The target was a DUF2293 domain-containing protein from an unclassified Bartonella.

Target sequence: MTTKRNETHSKILTKLFPAIPFIDAEAIKEAVTAKHLRKFPPSIAIWLAAIAYIRHSYTDYDQLRDDGYDRDSALHFVRDSINETLTIWRSSRYLEDDEEQQLI

Starting nanobody, numbered sequentially along the chain: QVKLQESGGGLVQPGESLTLSCAVSVRVSRFLAIGWYRQAPGKQREMVASIIAYGILYYLDSVKGRFTVSRDNTKNTVKLQMNSLKPEDTAIYYCNAYRVRDGDSYDYWGQGTQVTVSS

Computed backbone of the complex, before any changes:
């Protein structure tokens, strides 16, 4: 049932993605309740759920995987598409280039 | 199977630095998250710094700007650079790797390494 964590997820989602369409927001709120995400702080759980949702809904990721690309390669190829959706949602956060983040 | 081995702990003075290292028996890219937790006596274990999928880095607020988590690209190691150490950082530090596969989640832990910061 709804908990303090679920209400926190909803607040973070709205703050992170001010222009997210209602149907996309509802899908992410459902996805973030997955047990494997409970290990993470709420802001990270929301981010992981959102990126996975965008990846499958707004990019060619699934087609690339079907074509034989491994997960890391497929994610590399769709990073710009994910960031395009994040821009449309007016996200304050984006995926960064792996080559520029070797040692943070 | 998956084995994690920490090293680099010790006794240091406030303001000094330490580097912790975690050797991982498999490729680090197999994990949704890999990084460092700590547990001080009488307290709950807490996430200190992690490398998470999509290039996400997490840092506990109290260590931001002082600690850096990184991955060595030539081998299966994860490091924690700890600068400007404070007595509050005294704890056992554990390497942790987290994998999700077919709906099941798996946590792997090292045995821990003691970090003690005292004047």
């Amino acid at each position: 049932m709804t908990t303090k964590r679920n209400e926190t997820h909803s607040k973070i989602l709205t703050k992170l993605f001010p222009a997210i369409p209602f149907i996309d927001a509802e899908a992410i709120k459902e996805a973030v309740t997955a047990k494997h995400l409970r290990k993470f702080p709420p802001s990270i759980a929301i981010w992981l759920a959102a990126i996975a949702y965008i990846r499958h809904s707004y990019t060619d990721y699934d087609q690339l995987r079907d074509d034989g690309y491994d997960r890391d390669s497929a994610l590399h190829f769709v990073r710009d598409s994910i960031n395009e959706t994040l821009t449309i949602w007016r996200s304050s956060r984006y995926l960064e280039d792996d080559e520029e983040q070797q040692l943070i | 199977q998956v084995k994690l081995q920490e090293s680099g702990g010790g006794l240091v003075q406030p303001g000094e630095s330490l580097t912790l290292s975690c050797a991982v028996s498999v490729r680090v890219s197999r994990f949704l998250a890999i990084g460092w937790y700590r547990q001080a006596p009488g307290k709950q274990r807490e996430m200190v710094a992690s490398i998470i999928a999509y290039g996400i880095l997490y840092y506990l607020d109290s260590v931001k700007g002082r600690f850096t988590v990184s991955r060595d690209n030539t081998k299966n190691t994860v490091k924690l650079q700890m600068n400007s150490l404070k007595p509050e950082d005294t704890a056992i530090y554990y390497c942790n790797a987290y994998r999700v596969r077919d709906g099941d989640s798996y946590d792997y832990w090292g045995q821990g390494t003691q970090v003690t910061v005292s004047s």

All structures and binding effects described here were predicted by computer, and none was measured.

## Variant 1: V28L

The binder's V28, in CDR1, had no consistent contact with the target. With V28L, predicted affinity increased, and the variant became the parent for subsequent swaps. L28 made no stable contact either. The binder's Y98 gained packing against target H36, so any benefit was probably indirect.

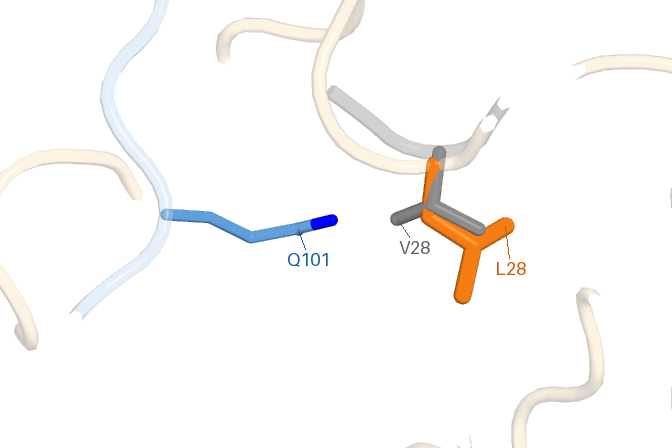
V28L is shown near target Q101, with the old side chain gray, the new one orange and target residues blue. Only one of the repeated predictions is pictured each time, with dashes for its possible hydrogen bonds; the discussion ignores those that don't recur across predictions.

## Variant 2: Y98H

Y98H replaced a CDR3 tyrosine that lay against target H36, K39 and F40 and hydrogen-bonded to the H36 backbone. Computed binding went down sharply, and the parent was kept. No reliable binding arrangement emerged. The smaller histidine ring probably could not supply both the packing and the reach of tyrosine.

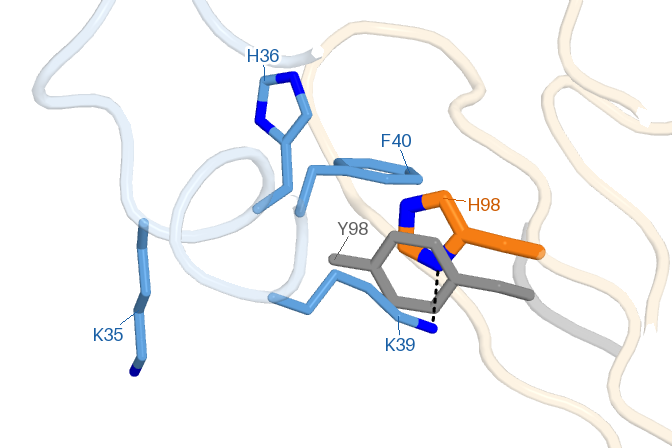
Y98H is shown with target K35, H36, K39 and F40.

## Variant 3: L32P

In CDR1, L32 rested on target F40. L32P ranked far lower and was discarded. The complex could not be modelled confidently, perhaps because proline restricts the backbone and removes its amide hydrogen, distorting the loop.

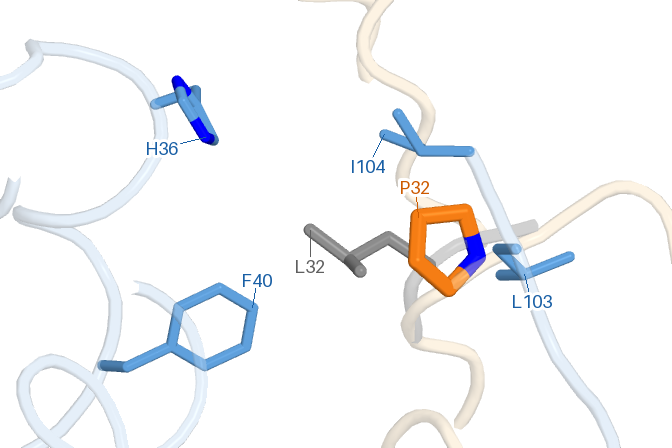
L32P is overlaid on the parent's pose beside target H36 and F40.

## Variant 4: L32Y

L32Y put an aromatic ring in place of the same leucine against target F40. The swap was predicted to improve binding and was carried forward. The binder shifted position, and Y32 touched target H36, L37, F40 and L48. The broad ring likely covered this largely hydrophobic patch more fully.

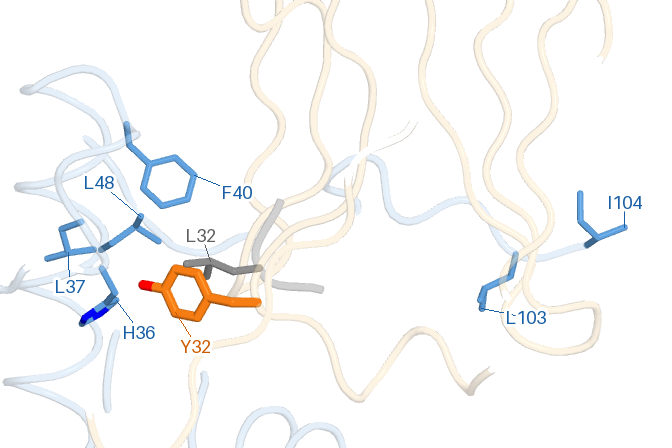
L32Y is shown with target H36, L37, F40 and L48.

## Variant 5: R99E and S105T

R99E and S105T were made together in CDR3, where R99 had no lasting target contact and S105 only grazed target H36. The pair gave a predicted gain, and both joined the parent. E99 remained out of contact, while T105 packed against H36. Threonine's extra methyl group may have helped, but its effect could not be separated from the charge reversal.

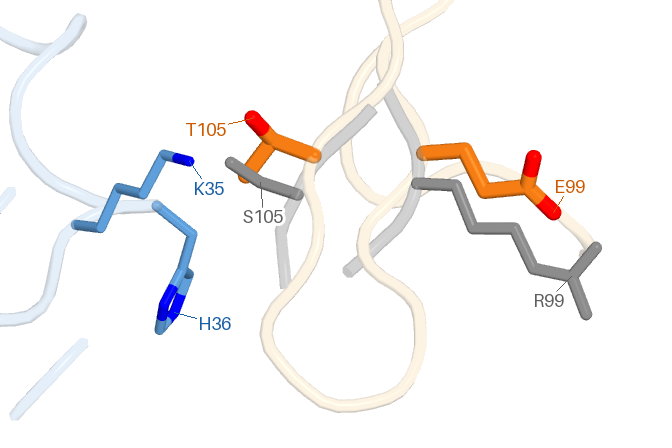
S105T and R99E are shown with target K35 and H36.

## Variant 6: Y98E

Y98E placed an acid where tyrosine contacted target H36, K39 and F40. Predicted affinity decreased steeply, so Y98 stayed. E98 formed a salt bridge with K39, but the binder's Y32 and A33 lost contact with F40, and its framework Y37 lost a hydrogen bond to K39. One charge pair apparently could not replace the packing around the ring.

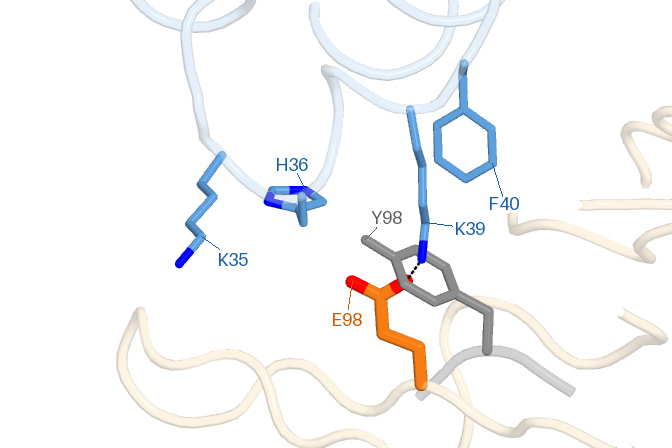
Y98E is shown with target K35, H36, K39 and F40.

## Variant 7: L57G and V100I

L57G changed a CDR2 residue that brushed target I44, and V100I enlarged a CDR3 residue lying against target H36. The combination ranked much lower, and neither swap was retained. G57 skimmed target R93, and I100 still met H36. The binder's M47 gained contact with target P41, while its Y37 lost the bond to K39. Glycine may have loosened CDR2, but neither swap was tested alone.

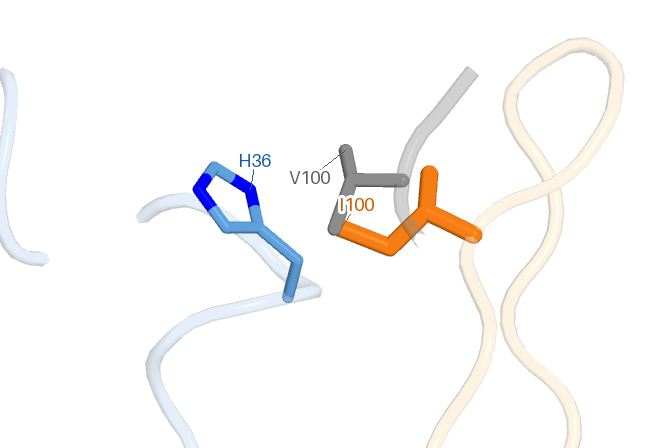
V100I is shown with target H36.

## Variant 8: Y98D

Y98D introduced a shorter acid in place of the ring against target H36, K39 and F40. This caused a large predicted loss and was dropped. The pose moved, and D98 paired with K39 while the binder's D107 lost its own salt bridge to that lysine. The swap seemingly traded one charge pair for another while giving up the ring's contacts.

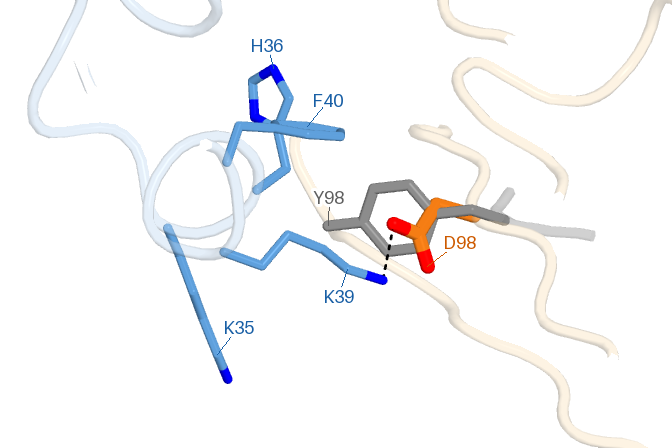
Y98D is shown with target K35, H36, K39 and F40.

## Variant 9: Y54N

Y54N shortened a CDR2 residue that packed against target L48, I51, R55 and L75 and hydrogen-bonded to R55. Computed binding went down, leaving the parent in place. N54 made only glancing contact with target R71 and L75, and the binder's Y32 lost target L48. A new salt bridge from the binder's R71 to target E100 did not compensate. Asparagine was probably too small and polar for this helical surface.

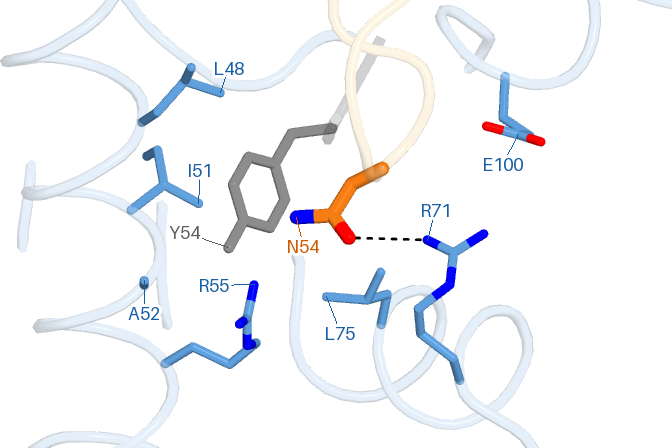
Y54N is shown with target L48, I51, R55, R71, L75 and E100.

## Variant 10: I56T

The binder's I56, in CDR2, sat against target W47 and L48. I56T ranked higher and became the new parent. T56 kept both contacts, added target I44 and formed a hydrogen bond to W47. Its compact, branched side chain probably suited the site by preserving packing while offering a hydroxyl.

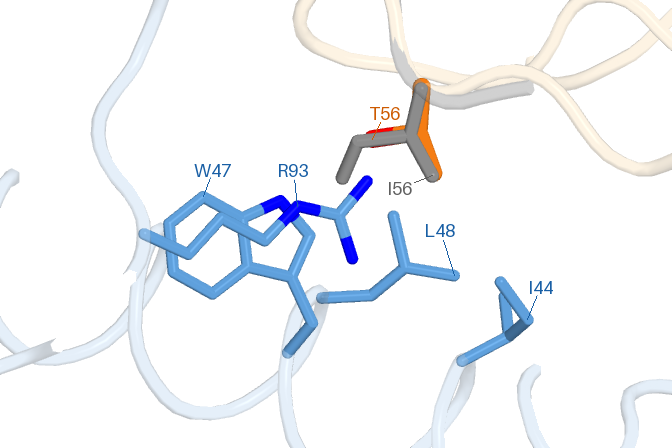
I56T is shown with target I44, W47, L48 and R93.

## Variant 11: Y54L

Y54L replaced the tyrosine that now contacted target L48, I51, A52, R55 and L75. It was predicted to impair binding and was not adopted. L54 kept L48, I51 and L75 but lost A52 and R55, including the hydrogen bond. The binder's T56 also lost target W47. Hydrophobicity alone appeared insufficient at position 54.

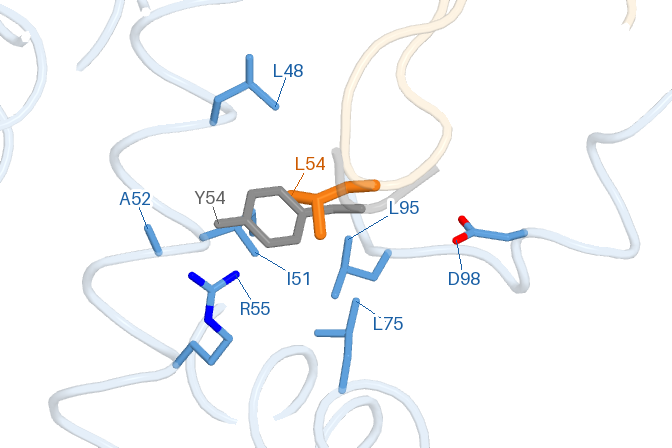
Y54L is shown with target L48, I51, A52, R55 and L75.

## Variant 12: Y98S

Y98S kept a hydroxyl but removed the ring beside target H36, K39 and F40. Predicted affinity decreased markedly, and the swap was set aside. S98 hydrogen-bonded to K39 in an altered pose. CDR2 gained hydrogen bonds to target W47 and R93, but the binder's Y32 lost L37 and L48, and its Y37 lost the bond to K39. The tyrosine's bulk likely helped position the whole binder.

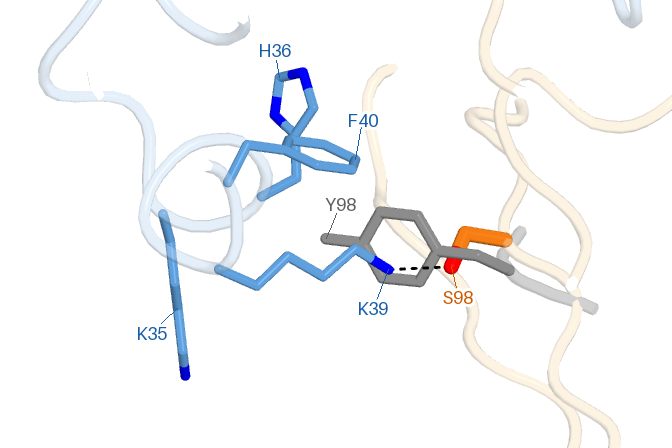
Y98S is shown with target K35, H36, K39 and F40.

## Variant 13: Y32E

Y32E exchanged the CDR1 ring covering target H36, L37, F40 and L48 for an acid. The predicted loss was large, and Y32 was retained. No dependable pose was found. Burying a charge against these mostly nonpolar residues would probably be costly.

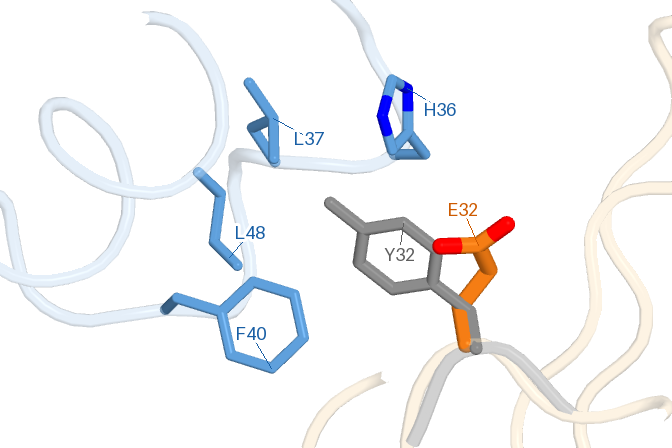
Y32E is overlaid on the parent's pose beside target H36, L37, F40 and L48.

## Variant 14: D102G

D102G removed a CDR3 side chain with no regular target contact. Computed binding was essentially unchanged, and the parent stood. G102 also stayed clear of the target, consistent with a position outside the interface.

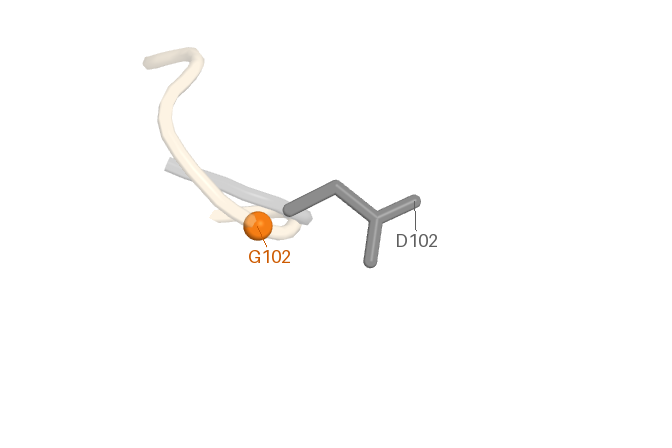
D102G is shown with no target residue close enough to draw.

## Variant 15: Y54H

Y54H put a smaller ring where tyrosine met target L48, I51, A52, R55 and L75. It ranked far below the parent and was discarded. H54 kept I51, L75 and a hydrogen bond to R55 but lost L48 and A52, while the binder's Y32 lost target L37. The hydrogen bond apparently was not enough without broad packing, although the contacts did not explain why the predicted loss exceeded that of asparagine.

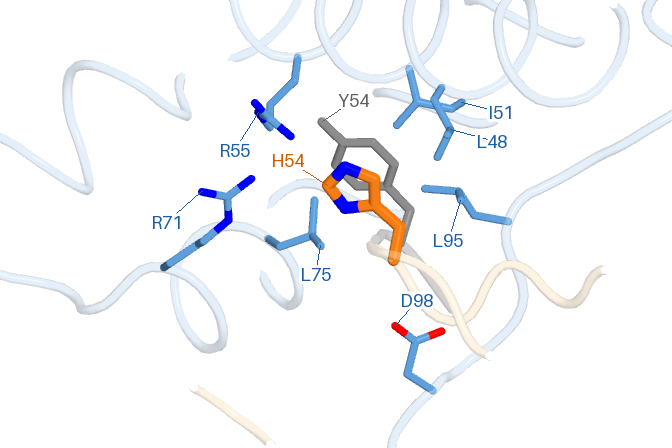
Y54H is shown with target L48, I51, R55 and L75.

## Variant 16: Y58F

Y58F removed the hydroxyl from a CDR2 ring resting on target P41. Predicted affinity held about level, and Y58 was kept. F58 made the same contact, suggesting that the hydroxyl contributed little.

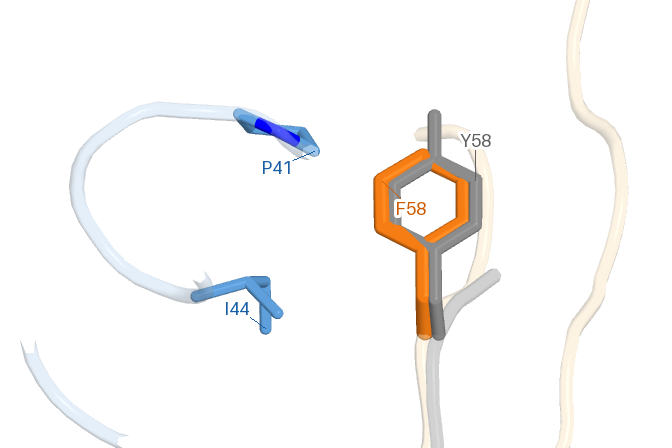
Y58F is shown with target P41 and I44.

## Variant 17: T56Y

T56Y enlarged the residue that touched target I44, W47 and L48 and hydrogen-bonded to W47. The variant ranked about the same and did not replace the parent. Y56 kept I44 and W47 and reached R93, giving up L48 and the hydrogen bond. The binder's Y58 moved from target P41 to I44. New packing may have offset the losses.

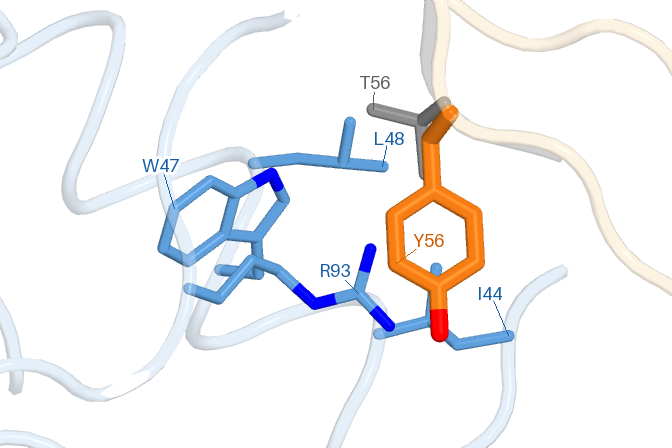
T56Y is shown with target I44, W47, L48 and R93.

## Variant 18: A53M

A53M lengthened a CDR2 residue that only just reached target L48. Computed binding hardly moved, so A53 remained. M53 lay against target R71, and the binder's M47 and Y58 gained contacts with target K39 and I44, respectively. T56 lost its hydrogen bond to target W47, and these changes may have cancelled out.

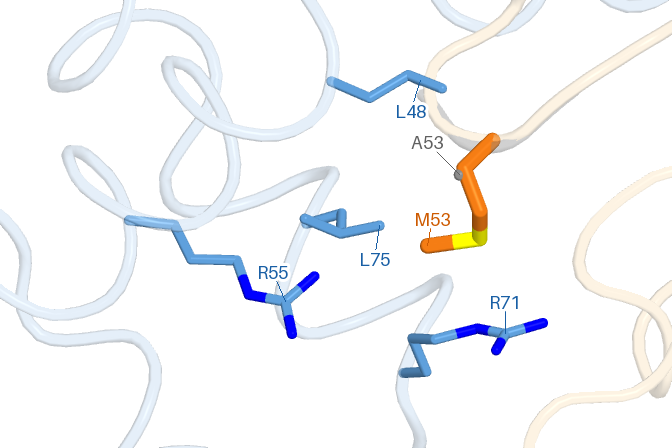
A53M is shown with target L48, R55, R71 and L75.

## Variant 19: T56R and T105S

T56R replaced the threonine against target I44, W47 and L48, while T105S restored serine beside target H36. Together they were predicted to impair binding severely, and both were dropped. In a displaced pose, R56 touched I44 and W47 but lay against the similarly charged target R93, and S105 nearly lost H36. Repulsion and reduced packing could each have contributed.

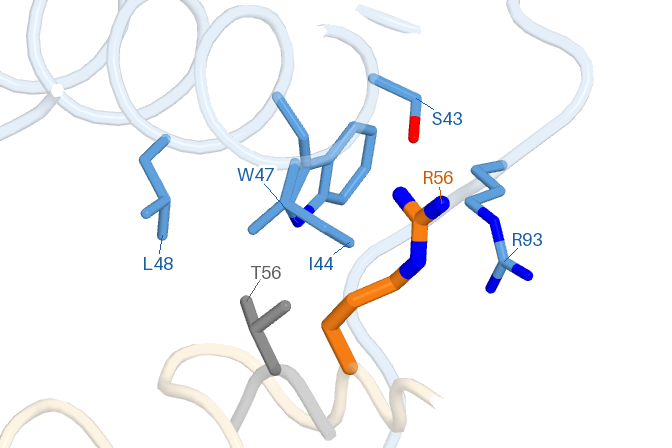
T56R is shown with target I44, W47, L48 and R93.

## What the predictions favor

The best design was variant 10, carrying V28L, L32Y, I56T, R99E and S105T. It ranked far above the starting nanobody and had a confidently modelled interface.

Its sequence was: QVKLQESGGGLVQPGESLTLSCAVSVRLSRFYAIGWYRQAPGKQREMVASIIAYGTLYYLDSVKGRFTVSRDNTKNTVKLQMNSLKPEDTAIYYCNAYEVRDGDTYDYWGQGTQVTVSS

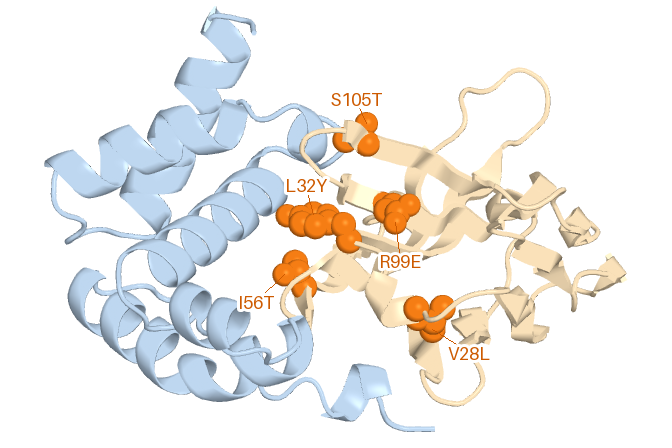
The whole complex is shown with the target pale blue, the binder pale orange and side chains that differ from the start as orange spheres.

The predictions favor three binder tyrosines at the heart of the interface. Y32 covers target H36, L37, F40 and L48. Y98 packs against H36, K39 and F40 and bonds to the H36 backbone. Y54 spans L48, I51, A52, R55 and L75 and bonds to R55. Every replacement tried for these tyrosines lowered predicted affinity, even when it supplied a salt bridge or hydrogen bond.

Around them, the predictions favor threonine or tyrosine at binder position 56 against target I44 and W47, and either aromatic tested at 58 near P41. In the best design, the binder's V100 and T105 flank target H36, while its Y37 and D107 give target K39 polar partners. Positions 53 and 102 tolerated the swaps tried.

The modelling argues against proline or glutamate at binder position 32 and against smaller side chains at 54 or 98. Less certainly, because they were tested only in pairs, it disfavors arginine at 56 beside target R93 and the combination of L57G with V100I.